The target is kynureninase from Rhodobacterales, and the sequence shown may be a single domain of the enzyme.

Target sequence: MDIWDDIDLGDIRRHSIALSEMFIAEVEALCPMLTLASPRDPSARGSQASFQFEHGYAAMQALIAQGVIGDFRAPDLMRFGFAPLYIGADDVKEAARRLAHVMQNRLWDDSVYQARAAVT

The binding site spans several strands and the helices and loops beside them. The binder is a 90-residue minibinder.

Starting sequence: GFSEFFLLFAISDNESYEKFDDTSELMFEMFLEAYDRKKSRFSDEELRKIFLSFLSKIRKLAKKVLKKGNGRVIVFFAFDIDDDLFDFLQ

Folding the sequences together gives this model.
């Protein structure tokens, strides 16, 4: 289904919900150490999904190094925006797999991310 | 107020990276249509500057990451004027 050609705001929100629900489901299945921090009810949240992790800054930096760009909000939130412009389910699943790779292999547990965060 | 986040498409080469610039004004127009400007303390021009500044930071980061050879760069652009403006001003 290619519903991304339609820029109706209502359709955009429905697509955002579908993609964020998929991402949340994939991440929760693959990354039990992450805790959903955004509302689980899609009608109660904006176009975002957030996960809490004690070392969230380092995890986000490691994830960015793997080609998935999200956001960090202090003190421990990894935040992902869902603007459904030119992205489909396969990209969302690939992002979840890359996040799982970071978390399952503890790529965030590297002094490079801690030292550089402290300097900047 | 509205909280709207934008998911950017995958960037796999320099051509798609350059086309990213061409879509930024479209993304802002989409944000403005969703944003409740009646409650905003900012003009459309101020909102545009703030929005495009965040997008530019993400664009530069995506270019750096793309050059490291990870294949497609997948961007979960996150913008919420109430939250991101606060961070922008700090």
């Amino acid at each position: 289904m290619d519903i991304w050609d339609d820029i109706d705001l209502g359709d955009i929100r429905r697509h955002s919900i579908a993609l964020s629900e998929m991402f949340i489901a994939e991440v929760e299945a693959l990354c039990p150490m992450l805790t959903l921090a955004s509302p689980r009810d899609p009608s109660a949240r904006g176009s975002q999904a957030s996960f809490q992790f004690e070392h969230g800054y380092a995890a986000m930096q490691a994830l960015i190094a793997q080609g998935v760009i999200g956001d960090f909000r202090a003190p421990d939130l990894m935040r992902f925006g869902f603007a459904p412009l030119y992205i489909g389910a396969d990209d969302v699943k690939e992002a979840a797999r890359r996040l799982a790779h970071v978390m399952q292999n503890r790529l965030w547990d590297d002094s490079v991310y801690q030292a550089r965060a402290a300097v900047t | 107020g509205f909280s709207e986040f934008f998911l950017l498409f995958a960037i796999s080469d320099n051509e798609s990276y350059e086309k990213f610039d061409d879509t930024s004004e479209l993304m802002f127009e989409m944000f403005l249509e969703a944003y409740d400007r009646k409650k905003s303390r900012f003009s459309d021009e101020e909102l545009r500057k703030i929005f495009l500044s965040f997008l530019s930071k993400i664009r530069k980061l995506a270019k750096k990451v793309l050059k490291k050879g990870n294949g497609r760069v997948i961007v979960f652009f996150a913008f919420d004027i109430d939250d991101d403006l606060f961070d922008f001003l700090q």

The target offers nonpolar side chains such as I64, I69, F82 and L85, backbone groups at I69 and G81, and charged residues including D71, R73, R79 and D91. Every structure and binding outcome here comes from prediction, and none has been measured. Substitutions are always in the binder, and each variant is compared with the parent sequence, the best design up to that point.

## M30T and V75Y

Binder M30, in the first helix, touches target I12 and L85, while V75, in the second strand, touches target I69. What do M30T and V75Y do?

Predicted affinity decreases sharply, and the parent sequence stays. The variant cannot be placed reliably on the target. Threonine may be too short, or tyrosine too bulky.

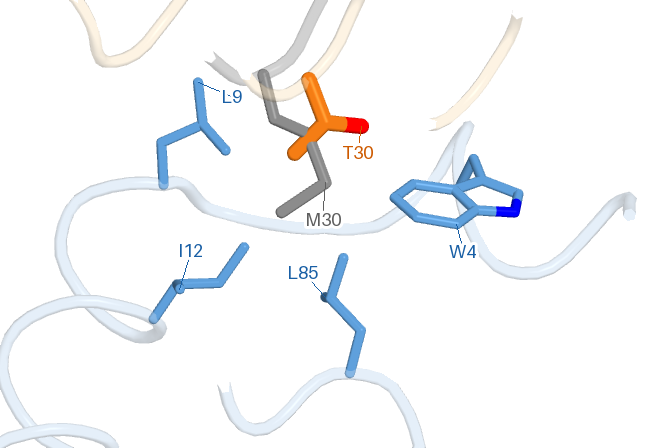
M30T is shown with target W4, L9, I12 and L85, with the old side chain gray, the new one orange and target residues blue. In every panel, a dashed line is a polar contact in that particular model; the description keeps to bonds found in a majority of the models.

## F5W, A34G and D84L

Binder F5 and A34 have no consistent target contact, but D84, in the third helix, forms a salt bridge with target R73. How do F5W, A34G and D84L fare?

The variant is predicted to bind more weakly and is dropped. No dependable binding geometry emerges. Leucine cannot form the bridge and glycine may loosen the first helix, but no single cause is isolated.

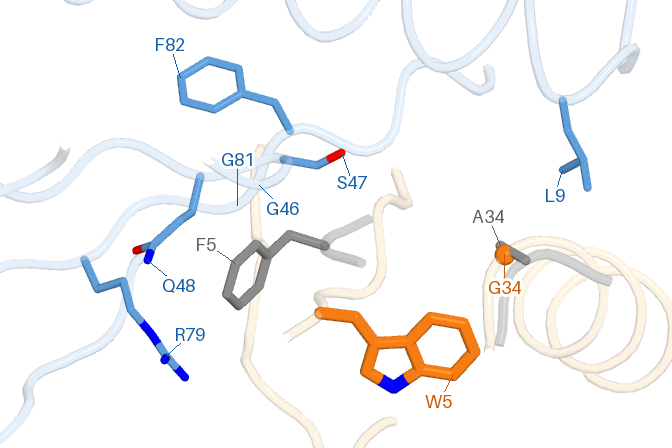
F5W and A34G, laid onto the earlier pose, appear with target L9, Q48, R79 and F82.

## A10V and V65L

Binder A10, in the first strand, grazes target I87 and D91, and V65, in the second helix, grazes target I64, G67 and I69. What follows from A10V and V65L?

Predicted affinity increases, and this becomes the parent sequence. V10 now rests against target I87 and D91, and L65 against target I64, A65 and I69. Either larger side chain, or both, probably fills spare room.

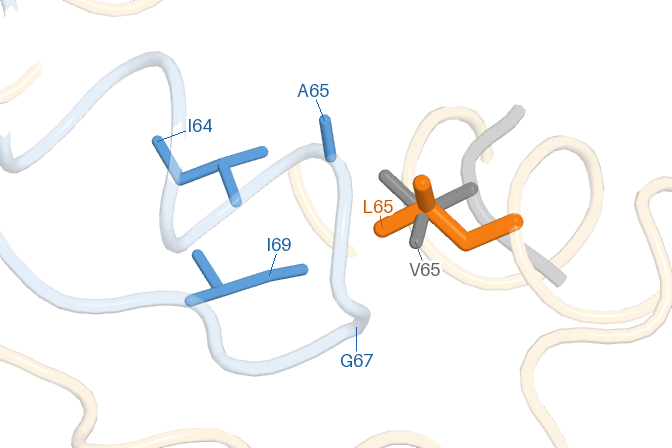
V65L is shown with target I64, A65, G67 and I69.

## L65E and R72K

Binder L65 meets target I64, A65 and I69, while loop residue R72 bonds to target D91 and R98 and touches target E94. What about L65E and R72K?

Weaker binding is predicted, so neither is kept. E65 reaches only target I64, and K72 retains the bonds but loses target E94. A charge probably suits the nonpolar patch poorly, though lysine may contribute.

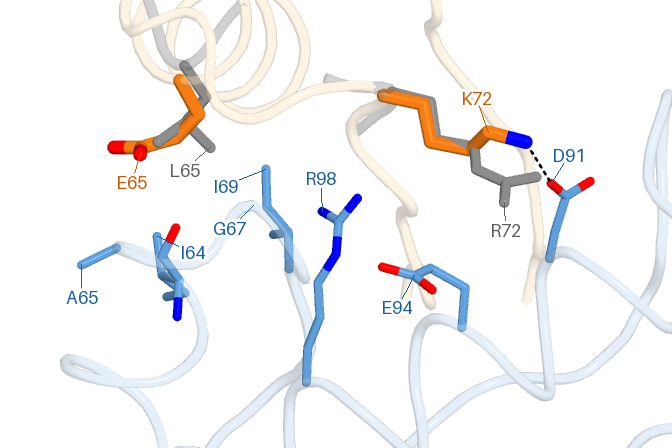
R72K and L65E appear with target I64, A65, I69, D91, E94 and R98.

## E4W and F76W

Binder E4, in the first strand, pairs with target R73 and R79. F76, in the second, nestles among target residues including F23, F80 and F82. What happens with E4W and F76W?

This variant is predicted to bind much more weakly and is discarded. Its position on the target is uncertain. Tryptophan removes the charge at position 4 and may overcrowd position 76.

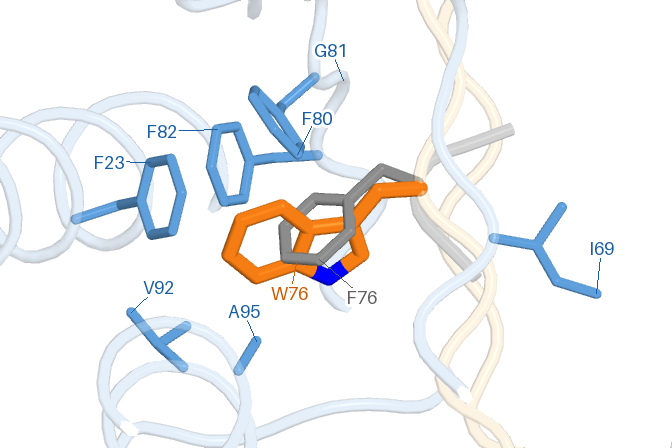
F76W is shown with target F23, I69, F80, F82 and A95.

## F77G and D80N

In the binder's second strand, F77 brushes target G81 and D80 brushes target R73. How do F77G and D80N affect binding?

The variant is predicted to bind more tightly, and both substitutions carry forward. G77 only skims target I69 and G81, and N80 has no lasting contact, so the contacts do not explain the gain.

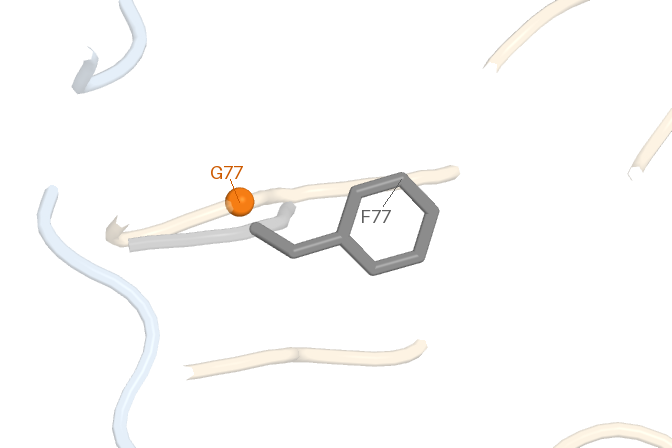
F77G is shown, with no target residue near enough to draw.

## L7Q and I58V

Binder L7, in the first strand, lightly touches target G81, F82 and A83, as I58, in the second helix, does target I69. What comes of L7Q and I58V?

A large decrease in predicted affinity rules them out. Both positions still make only light contact, and binder V73 loses target G67. The cost may lie in the binder's own hydrophobic packing.

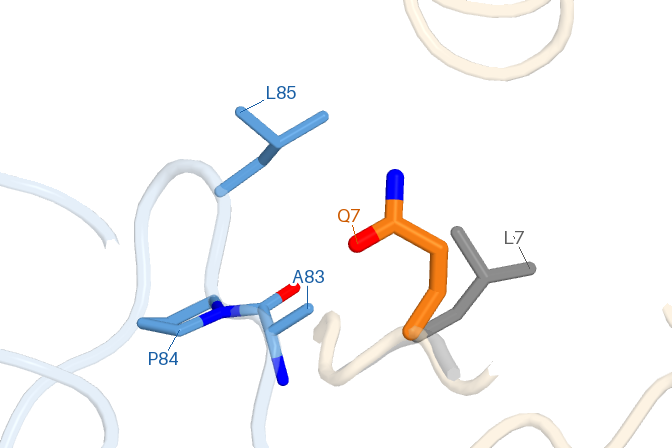
L7Q appears with target A83, P84 and L85.

## L7D, E29D and F88Y

Binder L7 skims target G81 to A83, E29 meets target W4, and F88, in the third helix, lies against a target patch including Y57, M60 and F72. What do L7D, E29D and F88Y bring?

Binding is predicted to be much weaker, and the parent sequence stands. D29 and Y88 lose their contacts, D7 remains marginal, and binder E4 loses its salt bridges. Added polarity at positions 7 and 88 may disrupt packing.

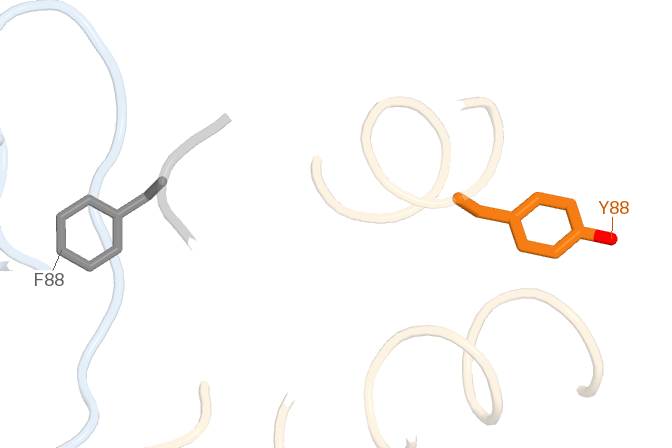
F88Y is shown with the old binder laid onto the new pose and no target residue within drawing range.

## F6A, L8S and I58K

In the binder's first strand, F6 touches target S47, Q48 and G81, and L8 touches target F82, P84 and I87. Binder I58 grazes target I69. How do F6A, L8S and I58K fare?

Predicted affinity increases, giving a new parent sequence. The binder shifts, setting A6 against target G81 to A83, while S8 hydrogen-bonds to the target backbone at G81 and A83. K58 lies along target I69, bonds to the backbone of target G70 and forms a salt bridge with target D71. Together these may outweigh the salt bridges that binder E4 loses.

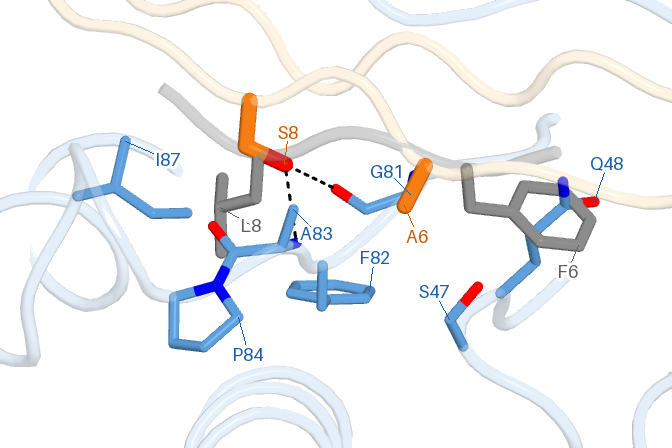
L8S and F6A appear with target Q48, G81, F82, A83 and I87.

## V10A and F79N

Binder V10 touches target D91, and the backbone of binder F79 bonds to target Q48. What is the effect of V10A and F79N?

The variant is predicted to bind more weakly and is set aside. A10 trades target D91 for a backbone bond with target Y86, while N79 keeps its bond. Binder F9 also leaves target Y86, so reduced packing is a plausible cause.

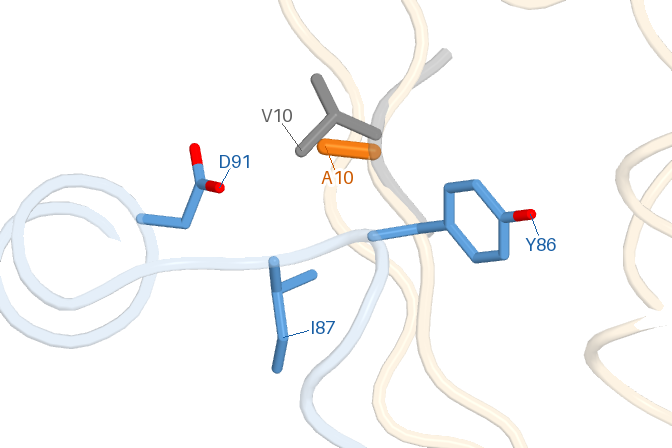
V10A is shown with target Y86, I87 and D91.

## L7F, F76L and D83P

Binder L7 now lacks a regular contact, F76 sits in the hydrophobic pocket around target F80 and F82, and D83 pairs with target R73 and R79. What about L7F, F76L and D83P?

Predicted affinity decreases, and none is retained. F7 grazes target A83, L76 keeps its backbone bonds but touches less of the pocket, and P83 loses the salt bridges. Proline may also distort the third helix.

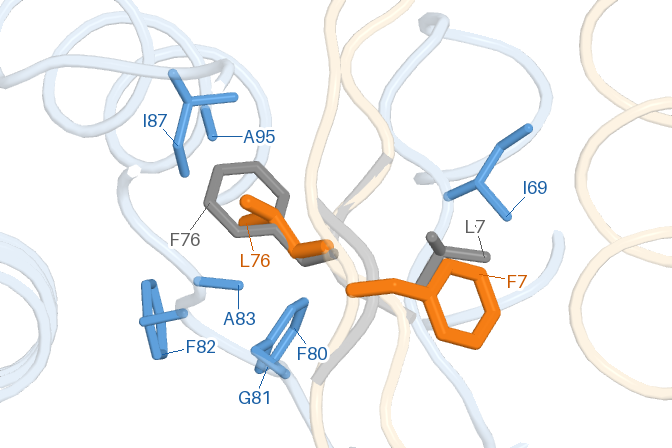
F76L and L7F appear with target I69, F80, G81, F82 and A83.

## M30E and D84Y

Binder M30 currently touches target W4, and binder D84 pairs with target R73. What do M30E and D84Y change?

Weaker binding is predicted, leaving the parent sequence in place. E30 lies against target I12, A83, P84 and L85, and Y84 has no stable contact. A charge in nonpolar surroundings or the lost bridge could be responsible.

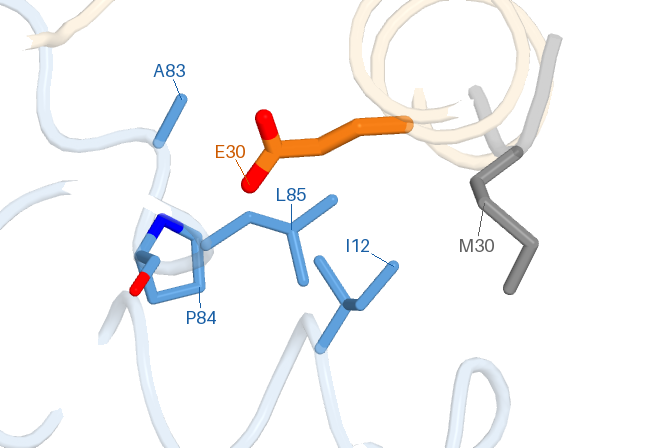
M30E is shown with target I12, A83, P84 and L85, with the old binder laid onto the new pose.

## E4D and R72K

Binder E4 touches target Q48, and binder R72 bonds to target D91 and R98. How do E4D and R72K perform?

Predicted affinity decreases, so both are dropped. D4 adds hydrogen bonds to target S47 and K72 preserves the existing bonds, which leaves the decrease unexplained.

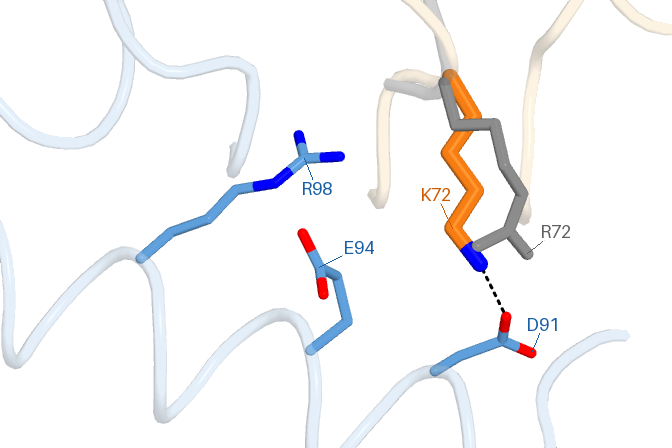
R72K appears with target D91, E94 and R98.

## T23A and F76L

Binder T23, in the first helix, meets target Y86, and F76 occupies the pocket around target F80 and F82. What results from T23A and F76L?

This variant is predicted to bind more tightly and becomes the parent sequence. A23 still meets target Y86, and L76 keeps its backbone bonds and touches target F80 and F82. Binder E4 gains hydrogen bonds to target G46, S47 and Q48, perhaps because smaller side chains let the binder settle differently. The earlier loss involving F76L may therefore reflect L7F or D83P.

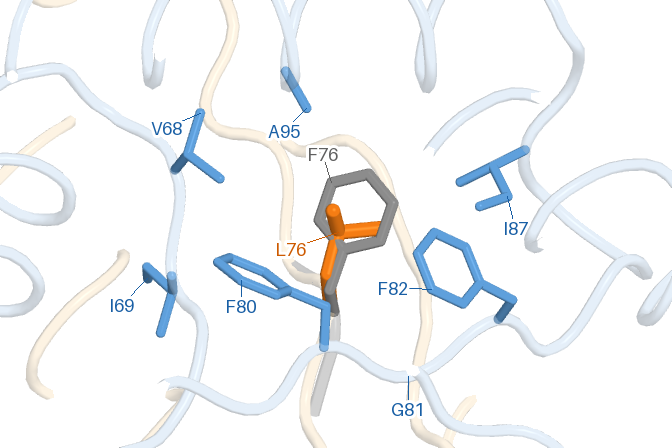
F76L is shown with target V68, I69, F80, G81 and F82.

## E4D and S56N

Binder E4 bonds to target G46, S47 and Q48, while S56, in the second helix, has no regular target partner. What happens with E4D and S56N?

Predicted affinity decreases greatly, and the variant is dropped. D4 merely touches target Q48, and N56 gains no contact. Aspartate may be too short to sustain the hydrogen bonds in this arrangement.

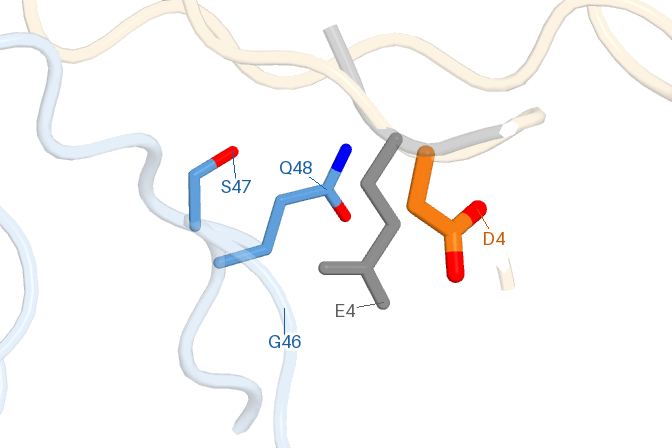
E4D appears with target G46, S47 and Q48.

## D83E and F86P

In the binder's third helix, the D83 backbone bonds to target R73, and F86 has no persistent contact. How do D83E and F86P fare?

The variant is predicted to bind far more weakly and is not kept. E83 gains salt bridges with target R73 and R79, but binder E4 loses hydrogen bonds. P86, still without a contact, may disrupt the helix.

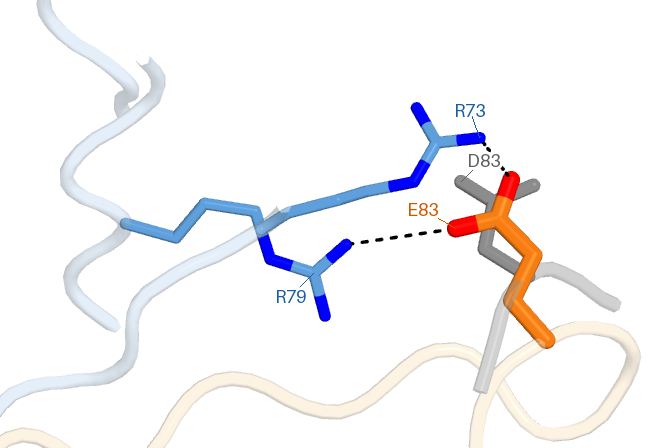
D83E is shown with target R73 and R79.

## E25D and R72K

Binder E25, in the first helix, has no consistent contact, while R72 bonds to target D91 and R98. What do E25D and R72K do?

Predicted affinity decreases, and the parent sequence remains. Contacts at both positions are unchanged, but binder E4 loses bonds to target G46 and S47, suggesting an indirect effect.

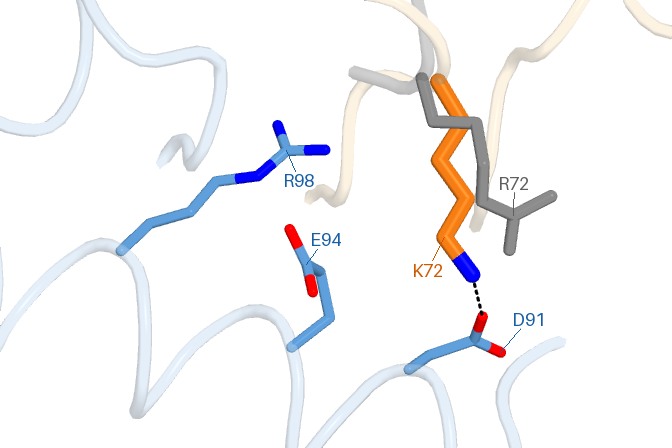
R72K is drawn with target D91, E94 and R98.

## R59K and L61Q

In the binder's second helix, R59 lacks a stable contact and L61 rests against target I64 and I69. What follows from R59K and L61Q?

Much weaker binding is predicted, and neither carries forward. K59 gains nothing, Q61 loses target I64, and binder E4 loses hydrogen bonds. Polar glutamine probably covers this patch less well than leucine.

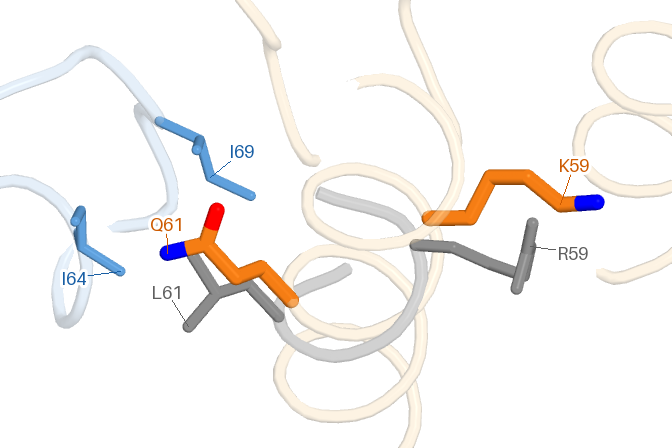
L61Q and R59K appear with target I64 and I69.

## F9W and L65H

Binder F9 touches target Y86, and binder L65 touches target I64, A65 and I69. What is the effect of F9W and L65H?

The variant is predicted to bind more weakly and is set aside. W9 keeps target Y86, but H65 moves to target Q66 and G67. As with glutamate, a more polar residue here seems to give up useful packing.

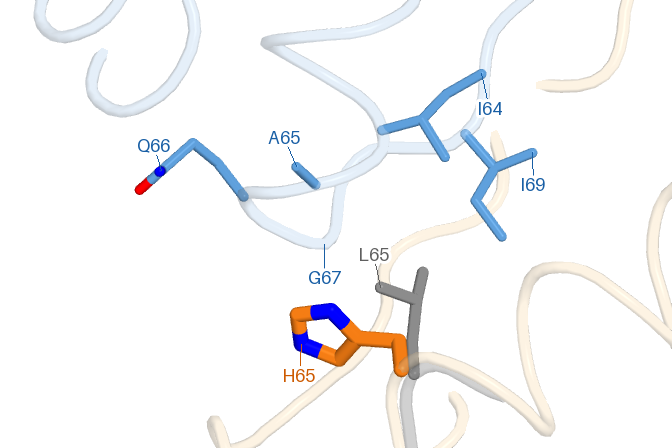
L65H is shown with target I64, A65, Q66, G67 and I69.

## What does this target want from a binder?

The best design carries F6A, L8S, A10V, T23A, I58K, V65L, F76L, F77G and D80N. It is predicted to bind much more tightly than the starting sequence, with a confidently modelled interface.

Final sequence: GFSEFALSFVISDNESYEKFDDASELMFEMFLEAYDRKKSRFSDEELRKIFLSFLSKKRKLAKKLLKKGNGRVIVLGAFNIDDDLFDFLQ

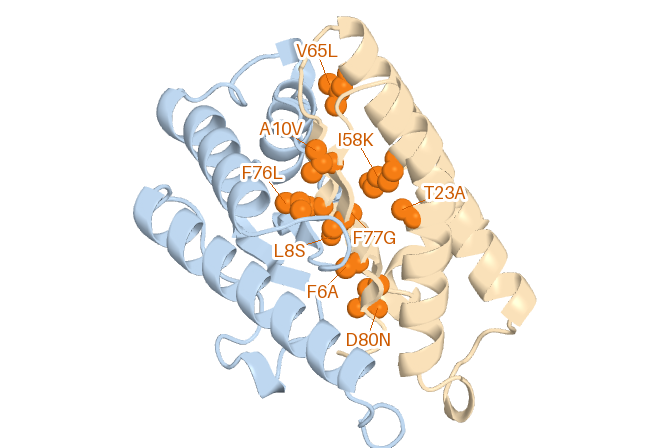
The whole final complex shows the target in pale blue and the binder in pale orange, with side chains that differ from the start as orange spheres.

Because substitutions come in groups, preferences at single positions are inferences. The predictions favor a binder strand that pairs with the target backbone at G67, I69 and G81, here through binder I74 and L76. They also favor nonpolar side chains around it: leucines at 61 and 65 over target I64 and I69, leucine or phenylalanine at 76 against target F80 and F82, and valine at 10.

Small residues at binder positions 6 and 8 suit target G81 to A83, and glutamate at 4 reaches target G46 to Q48. Opposite charges complete the modelled interface, with binder K58 at target D71, binder R72 at target D91, and binder D84 and D87 at target R73.

The predictions disfavor variants with polar residues at binder positions 7, 30, 61 or 65, tryptophan at 76, proline in the third helix, or no acid at 84. Even the conservative E4D and R72K appear only in variants predicted to bind more weakly.